Substitutions in a nanobody directed at Enterococcus carbonic anhydrase

The target was carbonic anhydrase from Enterococcus, with this sequence: MKKRNIRNMDVEWSYSGDRGPEHWHTLCDWFAQGAAFPDQSPISLAYTSICGQKTVDESIAFHYEEELFSEKEFKNTIHFVPPNTQSFLVFQGTEYRLTDIHFHTPSEHLLEEIQYPIEFHLVHMNEAGQNLVVGCLFDLVEEENKFSQLKKRIEVSQRTHEFSFDPSLFLPEQRAHFHYTGSLTTPPTKGPIPWFVFQETQKMDWALVRLLKAGMLEYNNRPLQAKNQRKIYFVE

The starting nanobody, numbered sequentially along its chain, was: EVQLVESGGGLVQAGGSLRLSCAASGSIFSLSFMGWYRQAPGKQRVVVASINPNGIGTYSNSVKGRFTISRDNAKNTVYLQMNSLKPEDTAVYYCWLMTQSIWFYWGQGTQVTVSS

A model of the two together, with the target as the first chain:
Amino acid sequence: MKKRNIRNMDVEWSYSGDRGPEHWHTLCDWFAQGAAFPDQSPISLAYTSICGQKTVDESIAFHYEEELFSEKEFKNTIHFVPPNTQSFLVFQGTEYRLTDIHFHTPSEHLLEEIQYPIEFHLVHMNEAGQNLVVGCLFDLVEEENKFSQLKKRIEVSQRTHEFSFDPSLFLPEQRAHFHYTGSLTTPPTKGPIPWFVFQETQKMDWALVRLLKAGMLEYNNRPLQAKNQRKIYFVE
Amino acid sequence: EVQLVESGGGLVQAGGSLRLSCAASGSIFSLSFMGWYRQAPGKQRVVVASINPNGIGTYSNSVKGRFTISRDNAKNTVYLQMNSLKPEDTAVYYCWLMTQSIWFYWGQGTQVTVSS
């Protein structure tokens, strides 16, 4: 029997109304259990709010490579799911394999107290079934950039919904980031989850995001959650 | 097609106030995520403030406490109230708008000049 990012397929939830974020915990027992974890995500991240010292000498090592992804639509976003999970990262000696890339519009985290147009989540899982999430925030621009190649691959793949790319595309050149303990931002909102959110924002052409969001009619960002007494570290 | 028209810029002494307006013309689908960038001479555009469809604003550290973003959804207009202006606030201010269907627009900008 396998338990991973468990979602009850029969439970409907949304981002507004009677099944919106303020009501998720009431929709079934599984969501109530996840919501009971006190340190929820997203939160506001600012350098001026980090815990005491500026640096924790603790590295994430990325071992991403070009691999096949399946495109799947779920809850107002597109998920890029790698069937072979070839890409991974190492944190504190543990391997976490990349299992899902998806996005939220507008951003869920605030970065330097600003909400950005889009946030991508690179979701990882270790052999014990524990998640780790990397967040990348973007401004939108009109001009083509490095993401335009991804747009072309998606356009070519519309019949199969499968294409290959190197997920390193989403990583900024400057790897400084915030690290804190949080939760999933969608039901069951379970935690604890190590979060790593890059300080450097990137630019993505809005035509790509519009292509990804085509046919989706509402924003899909969870409201900010209380920081509580959590420690937020900044890692250079 | 949506056009954004900024207004309310000008010359003001340090410590003064200005209110910027950005009116969206054309049809806007539903409530939109909106905001302001600014661009000082020789520098890249940087985010100043943004506002979600429910009217909740977020602010860069350089303007927090001095600037207030607000919106009038009936008029498709966003405002930036700028108080306690400093020479460092001198820039062209650009309004931007992202629809829920991810059409992204920005205007031609309005100049704000703060003299000491």
């Amino acid at each position: 029997m396998k338990k991973r990012n468990i979602r009850n397929m029969d439970v409907e939830w949304s981002y507004s109304g009677d099944r919106g974020p303020e009501h998720w915990h009431t929709l079934c027992d599984w969501f109530a259990q996840g919501a009971a974890f006190p340190d929820q995500s997203p939160i506001s991240l600012a350098y001026t709010s980090i815990c005491g010292q500026k640096t924790v000498d603790e590295s994430i090592a990325f071992h991403y490579e070009e691999e096949l992804f399946s495109e799947k639509e779920f809850k107002n976003t597109i998920h890029f799911v790698p069937p072979n999970t070839q890409s991974f990262l190492v944190f504190q000696g543990t391997e976490y394999r990349l299992t899902d890339i998806h996005f939220h519009t507008p951003s869920e985290h605030l970065l330097e107290e600003i909400q950005y147009p889009i946030e991508f989540h690179l979701v990882h899982m270790n052999e014990a079934g524990q998640n780790l999430v990397v967040g990348c925030l973007f401004d939108l621009v009109e001009e083509e950039n490095k993401f335009s190649q991804l747009k072309k691959r998606i356009e070519v793949s519309q019949r199969t919904h499968e294409f290959s790319f190197d997920p390193s595309l989403f990583l900024p050149e400057q790897r400084a980031h915030f690290h804190y303990t949080g939760s999933l931002t969608t039901p069951p909102t379970k935690g604890p989850i190590p979060w790593f959110v890059f300080q450097e924002t990137q630019k993505m052409d809005w035509a790509l995001v519009r292509l990804l969001k085509a046919g989706m009619l509402e924003y899909n960002n969870r409201p900010l959650q209380a920081k509580n007494q959590r420690k937020i570290y900044f890692v250079e | 097609e949506v056009q954004l028209v900024e207004s309310g810029g000008g010359l003001v002494q340090a410590g003064g106030s200005l209110r910027l307006s950005c009116a969206a013309s054309g049809s806007i689908f539903s409530l939109s995520f909106m905001g302001w960038y600014r661009q000082a001479p020789g520098k890249q555009r940087v985010v100043v403030a943004s506002i979600n469809p429910n009217g909740i604003g977020t602010y860069s550290n350089s303007v927090k406490g001095r600037f207030t973003i607000s919106r009038d959804n009936a008029k498709n207009t966003v405002y930036l109230q700028m108080n306690s202006l400093k020479p460092e606030d001198t820039a062209v201010y650009y309004c931007w708008l992202m629809t829920q269907s991810i059409w992204f627009y920005w205007g031609q900008g309005t100049q704000v000049t703060v003299s000491s």

All structures and binding outcomes here came from computation, not measurement.

Round 1 made the substitution I102A in the binder's CDR3, and the interface was predicted to be more stable. Ile102 had packed against the target's Thr105, Val209, Arg210 and Lys213, whereas alanine kept only Lys213 of these. Next door, the binder's Ser101 gained a hydrogen bond to the backbone of the target's Met216, so the smaller side chain may have let the loop settle more comfortably. This variant became the parent, the best design so far and the basis for further substitutions.

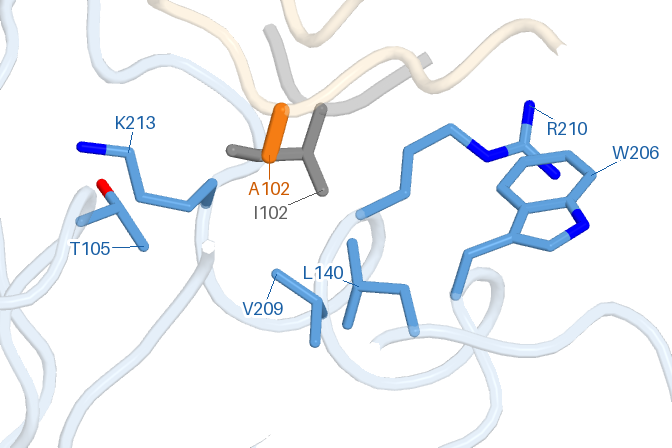
I102A is shown near the target's Thr105, Val209, Arg210 and Lys213, with the old side chain gray, the new one orange and target residues blue. Here and below, any dashes link polar atoms that lie close in one sampled model; the text follows the consensus of the predictions, so the two can differ.

Round 2 tried Q100L, also in CDR3, and the variant was predicted to bind less tightly than the parent. Gln100 had rested against the target's Glu218 and Tyr219, and leucine kept both while adding Leu217. The contacts did not explain the decline, a reminder that touching more of the target need not help. The parent was kept.

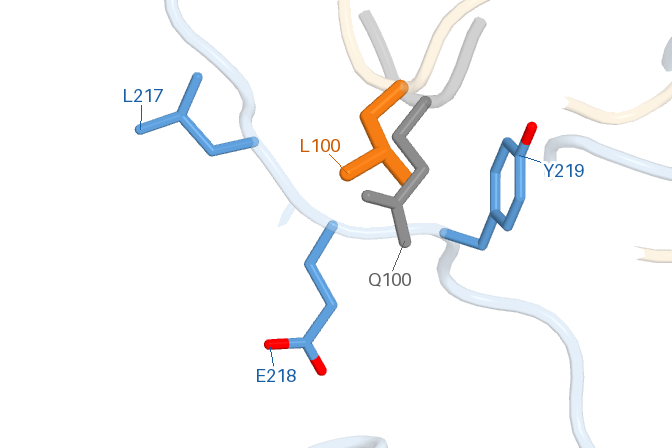
Q100L is shown with the target's Leu217, Glu218 and Tyr219.

Round 3 introduced F33Y in CDR1, and predicted affinity fell sharply. Phe33 had nestled among the target's Pro106, Gln115, Tyr116, Pro117 and Tyr219, with its backbone hydrogen-bonded to Tyr219. The variant could not be placed reliably on the target. Tyrosine differs only by a hydroxyl, which suggested that this site lacked either the room or a hydrogen-bonding partner for a polar group at the ring's tip. The substitution was dropped.

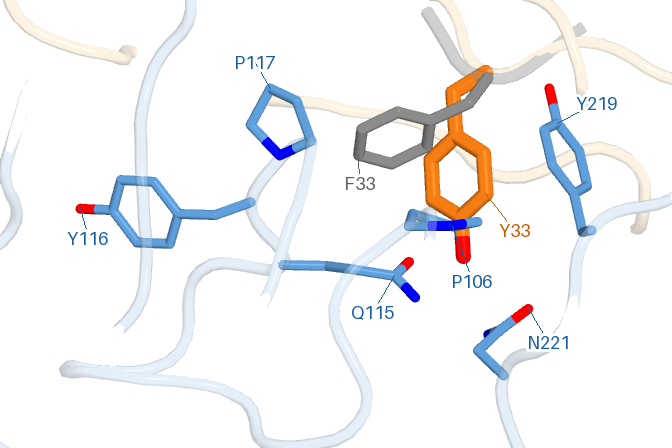
F33Y is laid onto the parent's pose among the target's Pro106, Gln115, Tyr116, Pro117 and Tyr219.

Round 4 paired Y59V in CDR2 with S101Y in CDR3, and with both in place the nanobody was expected to bind much worse. Tyr59 had only grazed the target's Glu112, Glu113 and Ile114, while Ser101 had bonded to the backbone of the target's Met216. No dependable binding arrangement emerged. A bulky ring replacing serine might have crowded CDR3, but the two effects could not be separated, and neither substitution was kept.

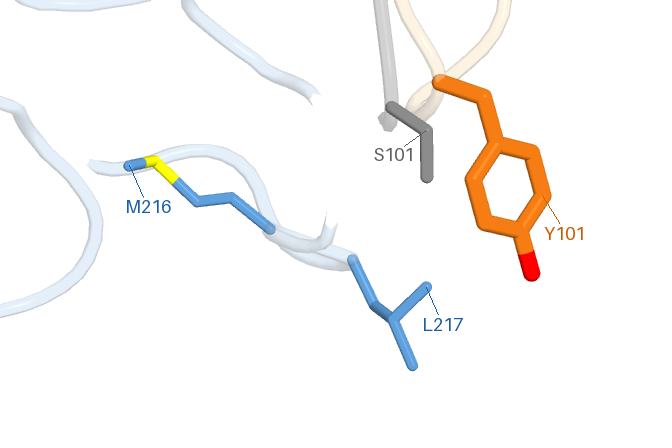
S101Y is shown beside the target's Met216 and Leu217.

Round 5 applied T58S in CDR2 and T99F in CDR3, and modelled binding was greatly reduced. Thr58 had lain against the target's Leu110 and Ile114 and hydrogen-bonded to the backbone of its Gln115, while Thr99 had merely brushed the target's Tyr219. The variant's position on the target was uncertain. Serine retains threonine's hydroxyl but lacks its methyl group, so lost hydrophobic packing was one possible cause, and the added bulk of phenylalanine another. Both were discarded.

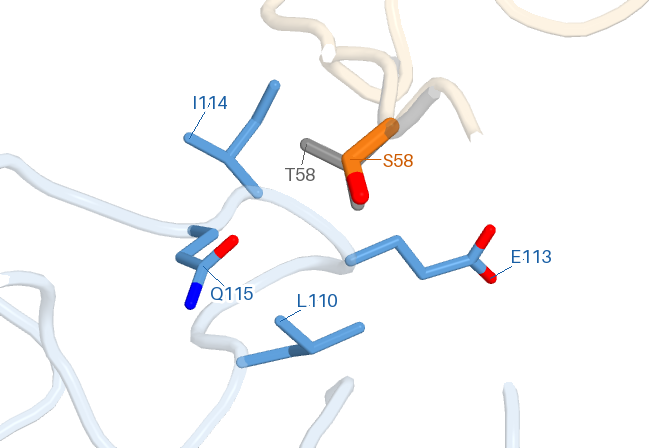
T58S is laid onto the parent's pose beside the target's Leu110, Glu113, Ile114 and Gln115.

Round 6 tested S101P, and the computed interface was far less stable. Ser101 had supplied the hydrogen bond to the target's Met216 backbone, and the proline variant gave no trustworthy complex to compare. Proline cannot donate a hydrogen bond and restricts the backbone, either of which might have unsettled this version of CDR3. The parent stood.

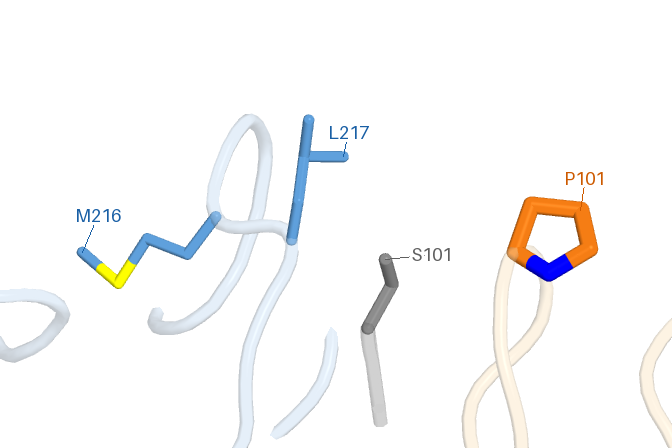
S101P is laid onto the parent's pose near the target's Met216 and Leu217.

Round 7 made S50F in CDR2, giving a variant predicted to bind far less tightly than the parent. Ser50 had hydrogen-bonded to the backbone of the target's Gln115, and with phenylalanine the nanobody found no convincing placement. The ring could not replace that bond and was probably too large to sit so close to the target's main chain. It was not retained.

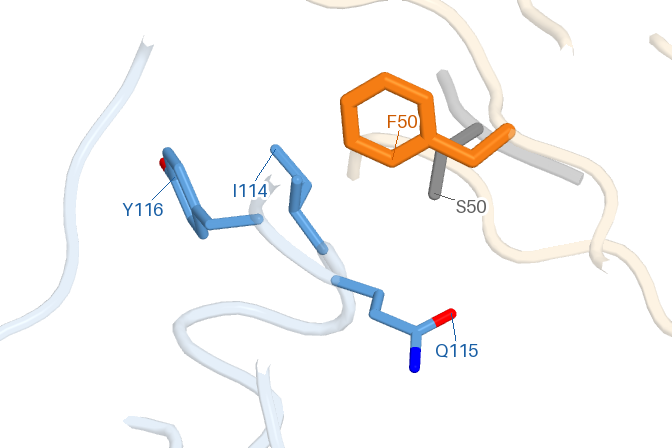
S50F is shown with the target's Ile114, Gln115 and Tyr116.

Round 8 combined L31N in CDR1 with Q100L in CDR3, and predicted affinity increased. Asn31 made the same backbone hydrogen bond to the target's Tyr219 as Leu31 had. Leu100 preserved the packing against the target's Glu218 and Tyr219 and added a bond from its own backbone to the target's Lys213, while the binder's Met98 lost contact with the target's Pro106.

Because Q100L alone had fared worse on this same parent, L31N made the difference in the presence of Leu100. Its unchanged contact did not show how, though an effect on loop shape was possible. Both substitutions entered the new parent, joining I102A.

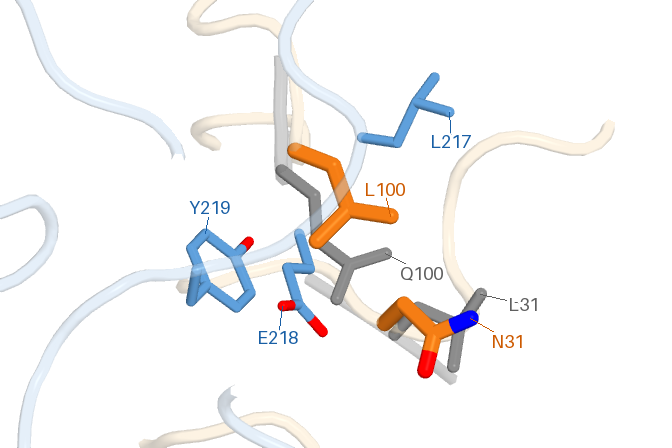
Q100L and L31N are shown with the target's Leu217, Glu218 and Tyr219.

Round 9 placed S101P in this new parent, and the nanobody was expected to bind much worse. Ser101 had by now been only lightly in touch with the target's Arg210, Lys213 and Met216, and proline made similarly faint contact with Lys213, Ala214 and Met216. The larger changes lay elsewhere. The binder's Phe33 lost its packing against the target's Gln115, Tyr116 and Pro117 and gained Tyr219, while the binder's Met98 recovered the target's Pro106. The proline appeared to have disturbed the seating of a different loop, and it was dropped.

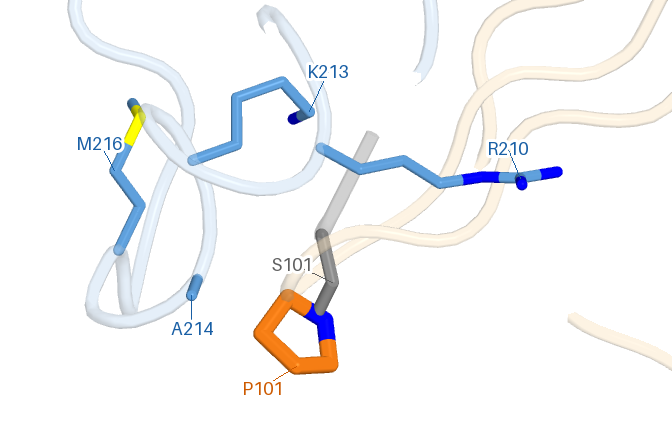
S101P is shown near the target's Arg210, Lys213, Ala214 and Met216.

Round 10 applied S50G, and computed binding was strongly reduced. Glycine removed the hydroxyl that had bonded to the target's Gln115 backbone, and no reliable complex was obtained. Crowding could not account for this result. Taken with S50F, it pointed to a need for a hydrogen-bonding side chain, although glycine's flexibility might also have mattered. The parent kept its serine.

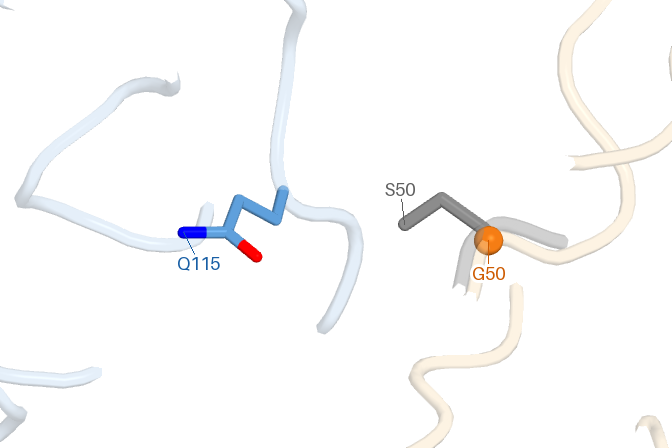
S50G is shown beside the target's Gln115.

Round 11 brought together Y59R in CDR2 and M98F in CDR3, and the interface was predicted to be less stable. Where Tyr59 had made only glancing contacts, arginine formed a salt bridge with the target's Glu113. Met98 had packed against the target's Pro117 and made a backbone hydrogen bond to its Tyr219, and phenylalanine exchanged these for the target's Thr105, Leu140 and Val209. The binder's Asn61 also gained a backbone bond with the target's Glu112 and packing against Glu113, and the binder's Leu100 reached the target's Leu217.

The lost Met98 interactions may have outweighed these gains, particularly as surface salt bridges often contribute little in water. Neither substitution was tested alone, and neither was carried forward.

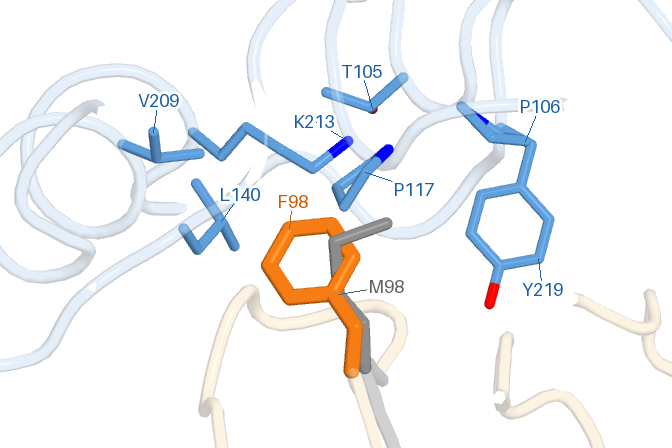
M98F is shown among the target's Thr105, Pro117, Leu140, Val209 and Tyr219.

Round 12 paired F33Y in CDR1 with F104M in CDR3, and the variant was predicted to bind far less tightly than the parent. Phe33 had been seated against the target's Pro106, Gln115, Tyr116 and Pro117, and Phe104 against the target's Leu140 and Trp206. The new complex was too uncertain for its contacts to be read. F33Y had already been damaging alone, so little could be learned about methionine at position 104. Both were set aside.

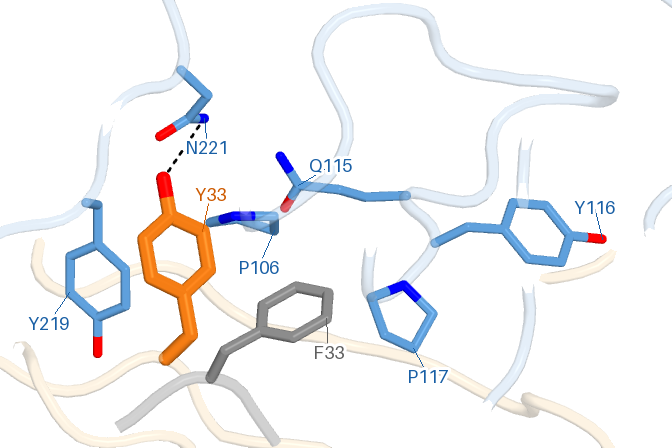
F33Y is shown with the target's Pro106, Gln115, Tyr116, Pro117 and Tyr219.

Round 13 combined F33H with M98F, and predicted affinity dropped steeply. In the parent, Phe33 and Met98 had both leaned on the target's Pro117 and bonded through their backbones to its Tyr219. The variant had no well-defined position on the target. Histidine's smaller, more polar ring may have suited the proline-lined site poorly, but M98F could have shared the blame. The parent was unchanged.

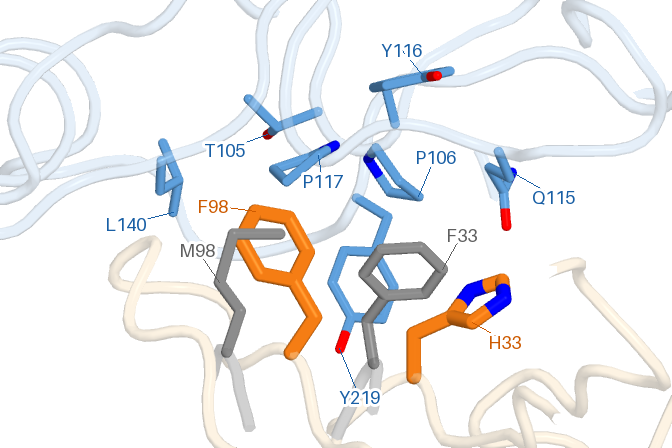
M98F and F33H are shown with the target's Pro106, Tyr116, Pro117, Leu140 and Tyr219.

Round 14 made S101P and W103D in CDR3, and with both in place the nanobody was expected to bind better. In place of serine's faint contacts, Pro101 packed against the target's Ala214 and made a backbone hydrogen bond to its Lys213. Trp103 had lain against the target's Trp206 and Arg210, whereas aspartate only skimmed Arg210. Also lost were hydrogen bonds from the binder's Asn61 and Leu100 to the target's Glu112 and Lys213, respectively, and a contact the parent's Ala102 had made with the target's Val209.

S101P alone had fared much worse on this same parent, so W103D was what turned the result around. Removing the large tryptophan may have freed the loop to accommodate proline, and a negative charge may have suited the target's nearby Arg210. W103D was not tried without the proline. The pair was carried into the new parent.

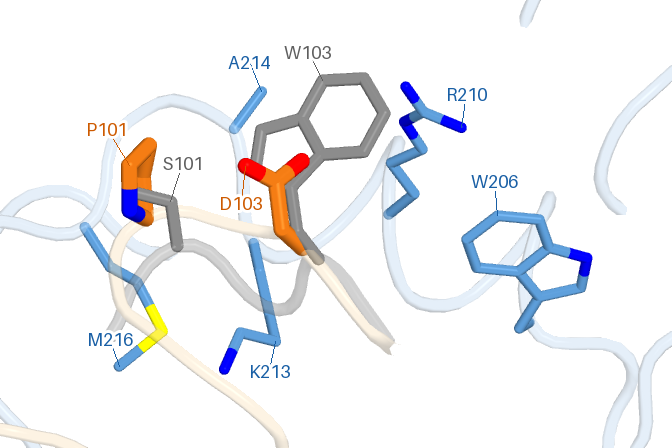
S101P and W103D are shown with the target's Trp206, Arg210, Lys213, Ala214 and Met216.

Round 15 applied N52D in CDR2, and modelled binding was reduced. Asn52 had made marginal contact with the target's Gln115, while aspartate had no consistent partner, and the binder's Pro101 lost its packing against the target's Ala214. An unpaired charge near the interface may have been costly, though the contacts offered little explanation. Asparagine was retained.

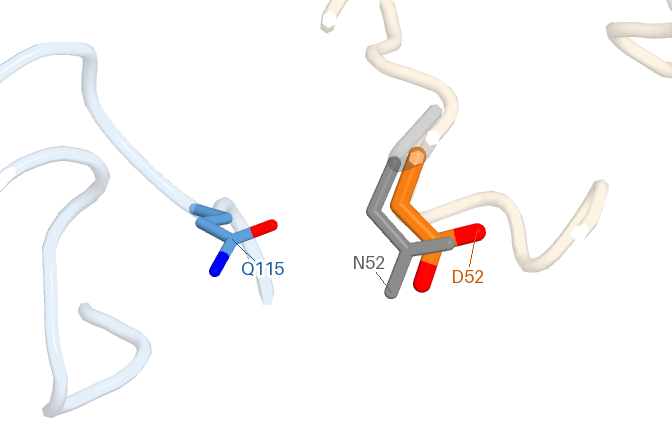
N52D is shown near the target's Gln115.

Round 16 introduced F33A and F104L, and the computed interface was far less stable. Alanine removed the ring that had met the target's Pro106, Gln115, Tyr116 and Pro117, and leucine replaced the ring that had met its Leu140 and Trp206. The nanobody could no longer be positioned with any certainty. Lost aromatic packing was a likely cause, but the share belonging to each site was unknown. Neither substitution was kept.

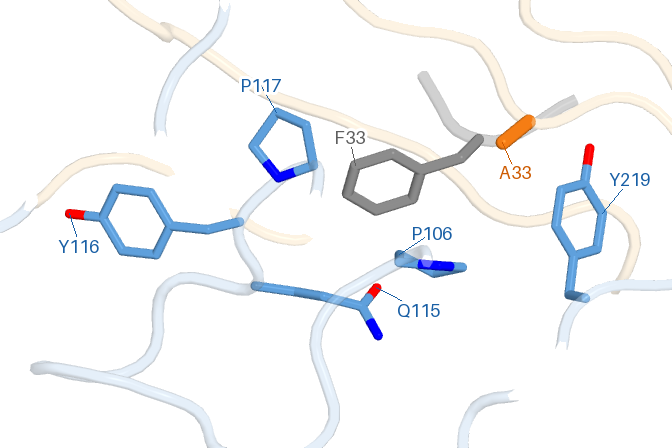
F33A is shown among the target's Pro106, Gln115, Tyr116, Pro117 and Tyr219.

Round 17 tested S50N, and the variant was predicted to bind more tightly than the parent. Like serine, asparagine hydrogen-bonded to the backbone of the target's Gln115, something neither phenylalanine nor glycine could do through a side chain. That plausibly explained why it was tolerated, but the contacts did not explain the gain. Elsewhere, the binder's Pro101 and Trp106 lost contact with the target's Ala214 and Glu142, respectively. The substitution was kept.

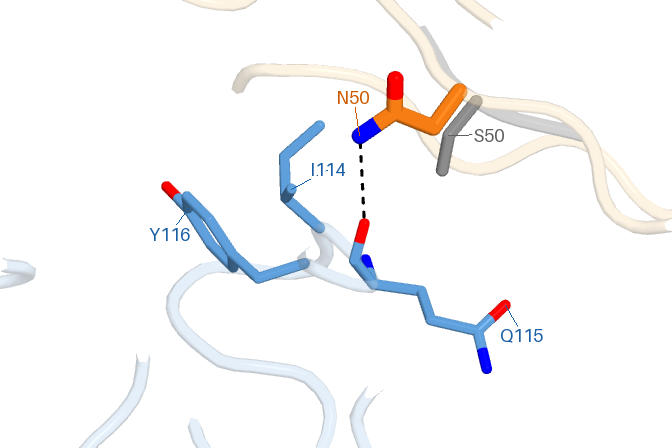
S50N is shown with the target's Ile114, Gln115 and Tyr116.

The design from round 17 was the best overall and was predicted to bind far better than the starting nanobody. It carried L31N, S50N, Q100L, S101P, I102A and W103D, giving this sequence: EVQLVESGGGLVQAGGSLRLSCAASGSIFSNSFMGWYRQAPGKQRVVVANINPNGIGTYSNSVKGRFTISRDNAKNTVYLQMNSLKPEDTAVYYCWLMTLPADFYWGQGTQVTVSS

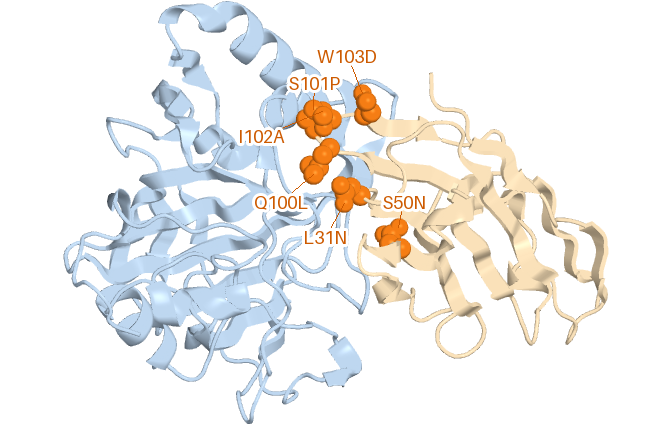
The whole final complex is shown with the target pale blue, the binder pale orange and the side chains that differ from the start as orange spheres.

For this target, the predictions favored a binder with phenylalanine at position 33, set against the target's Pro106 and its loop from Gln115 to Pro117. Tyrosine fared badly there even alone, as did the pairs containing histidine or alanine. They also favored a compact polar side chain at binder position 50 to bond with the target's Gln115 backbone, with asparagine ahead of serine and both far ahead of glycine or phenylalanine. Along that target loop, the best design kept its Val47 and Thr58 against the target's Ile114 and its Lys64 paired with the target's Glu113, although none of these was tested alone.

In CDR3, the favored binder kept Met98 against the target's Pro117 and Phe104 against the target's Leu140 and the helix bearing Trp206, Val209, Arg210 and Lys213. Beside that helix, the predictions preferred alanine to isoleucine at binder position 102. Other choices in the binder depended on their partners: Leu100 was favored only alongside Asn31, and Pro101 only alongside Asp103. The predictions argued against making Q100L or S101P alone, placing aspartate at position 52, or giving up the Phe33 ring or the hydrogen bond at position 50.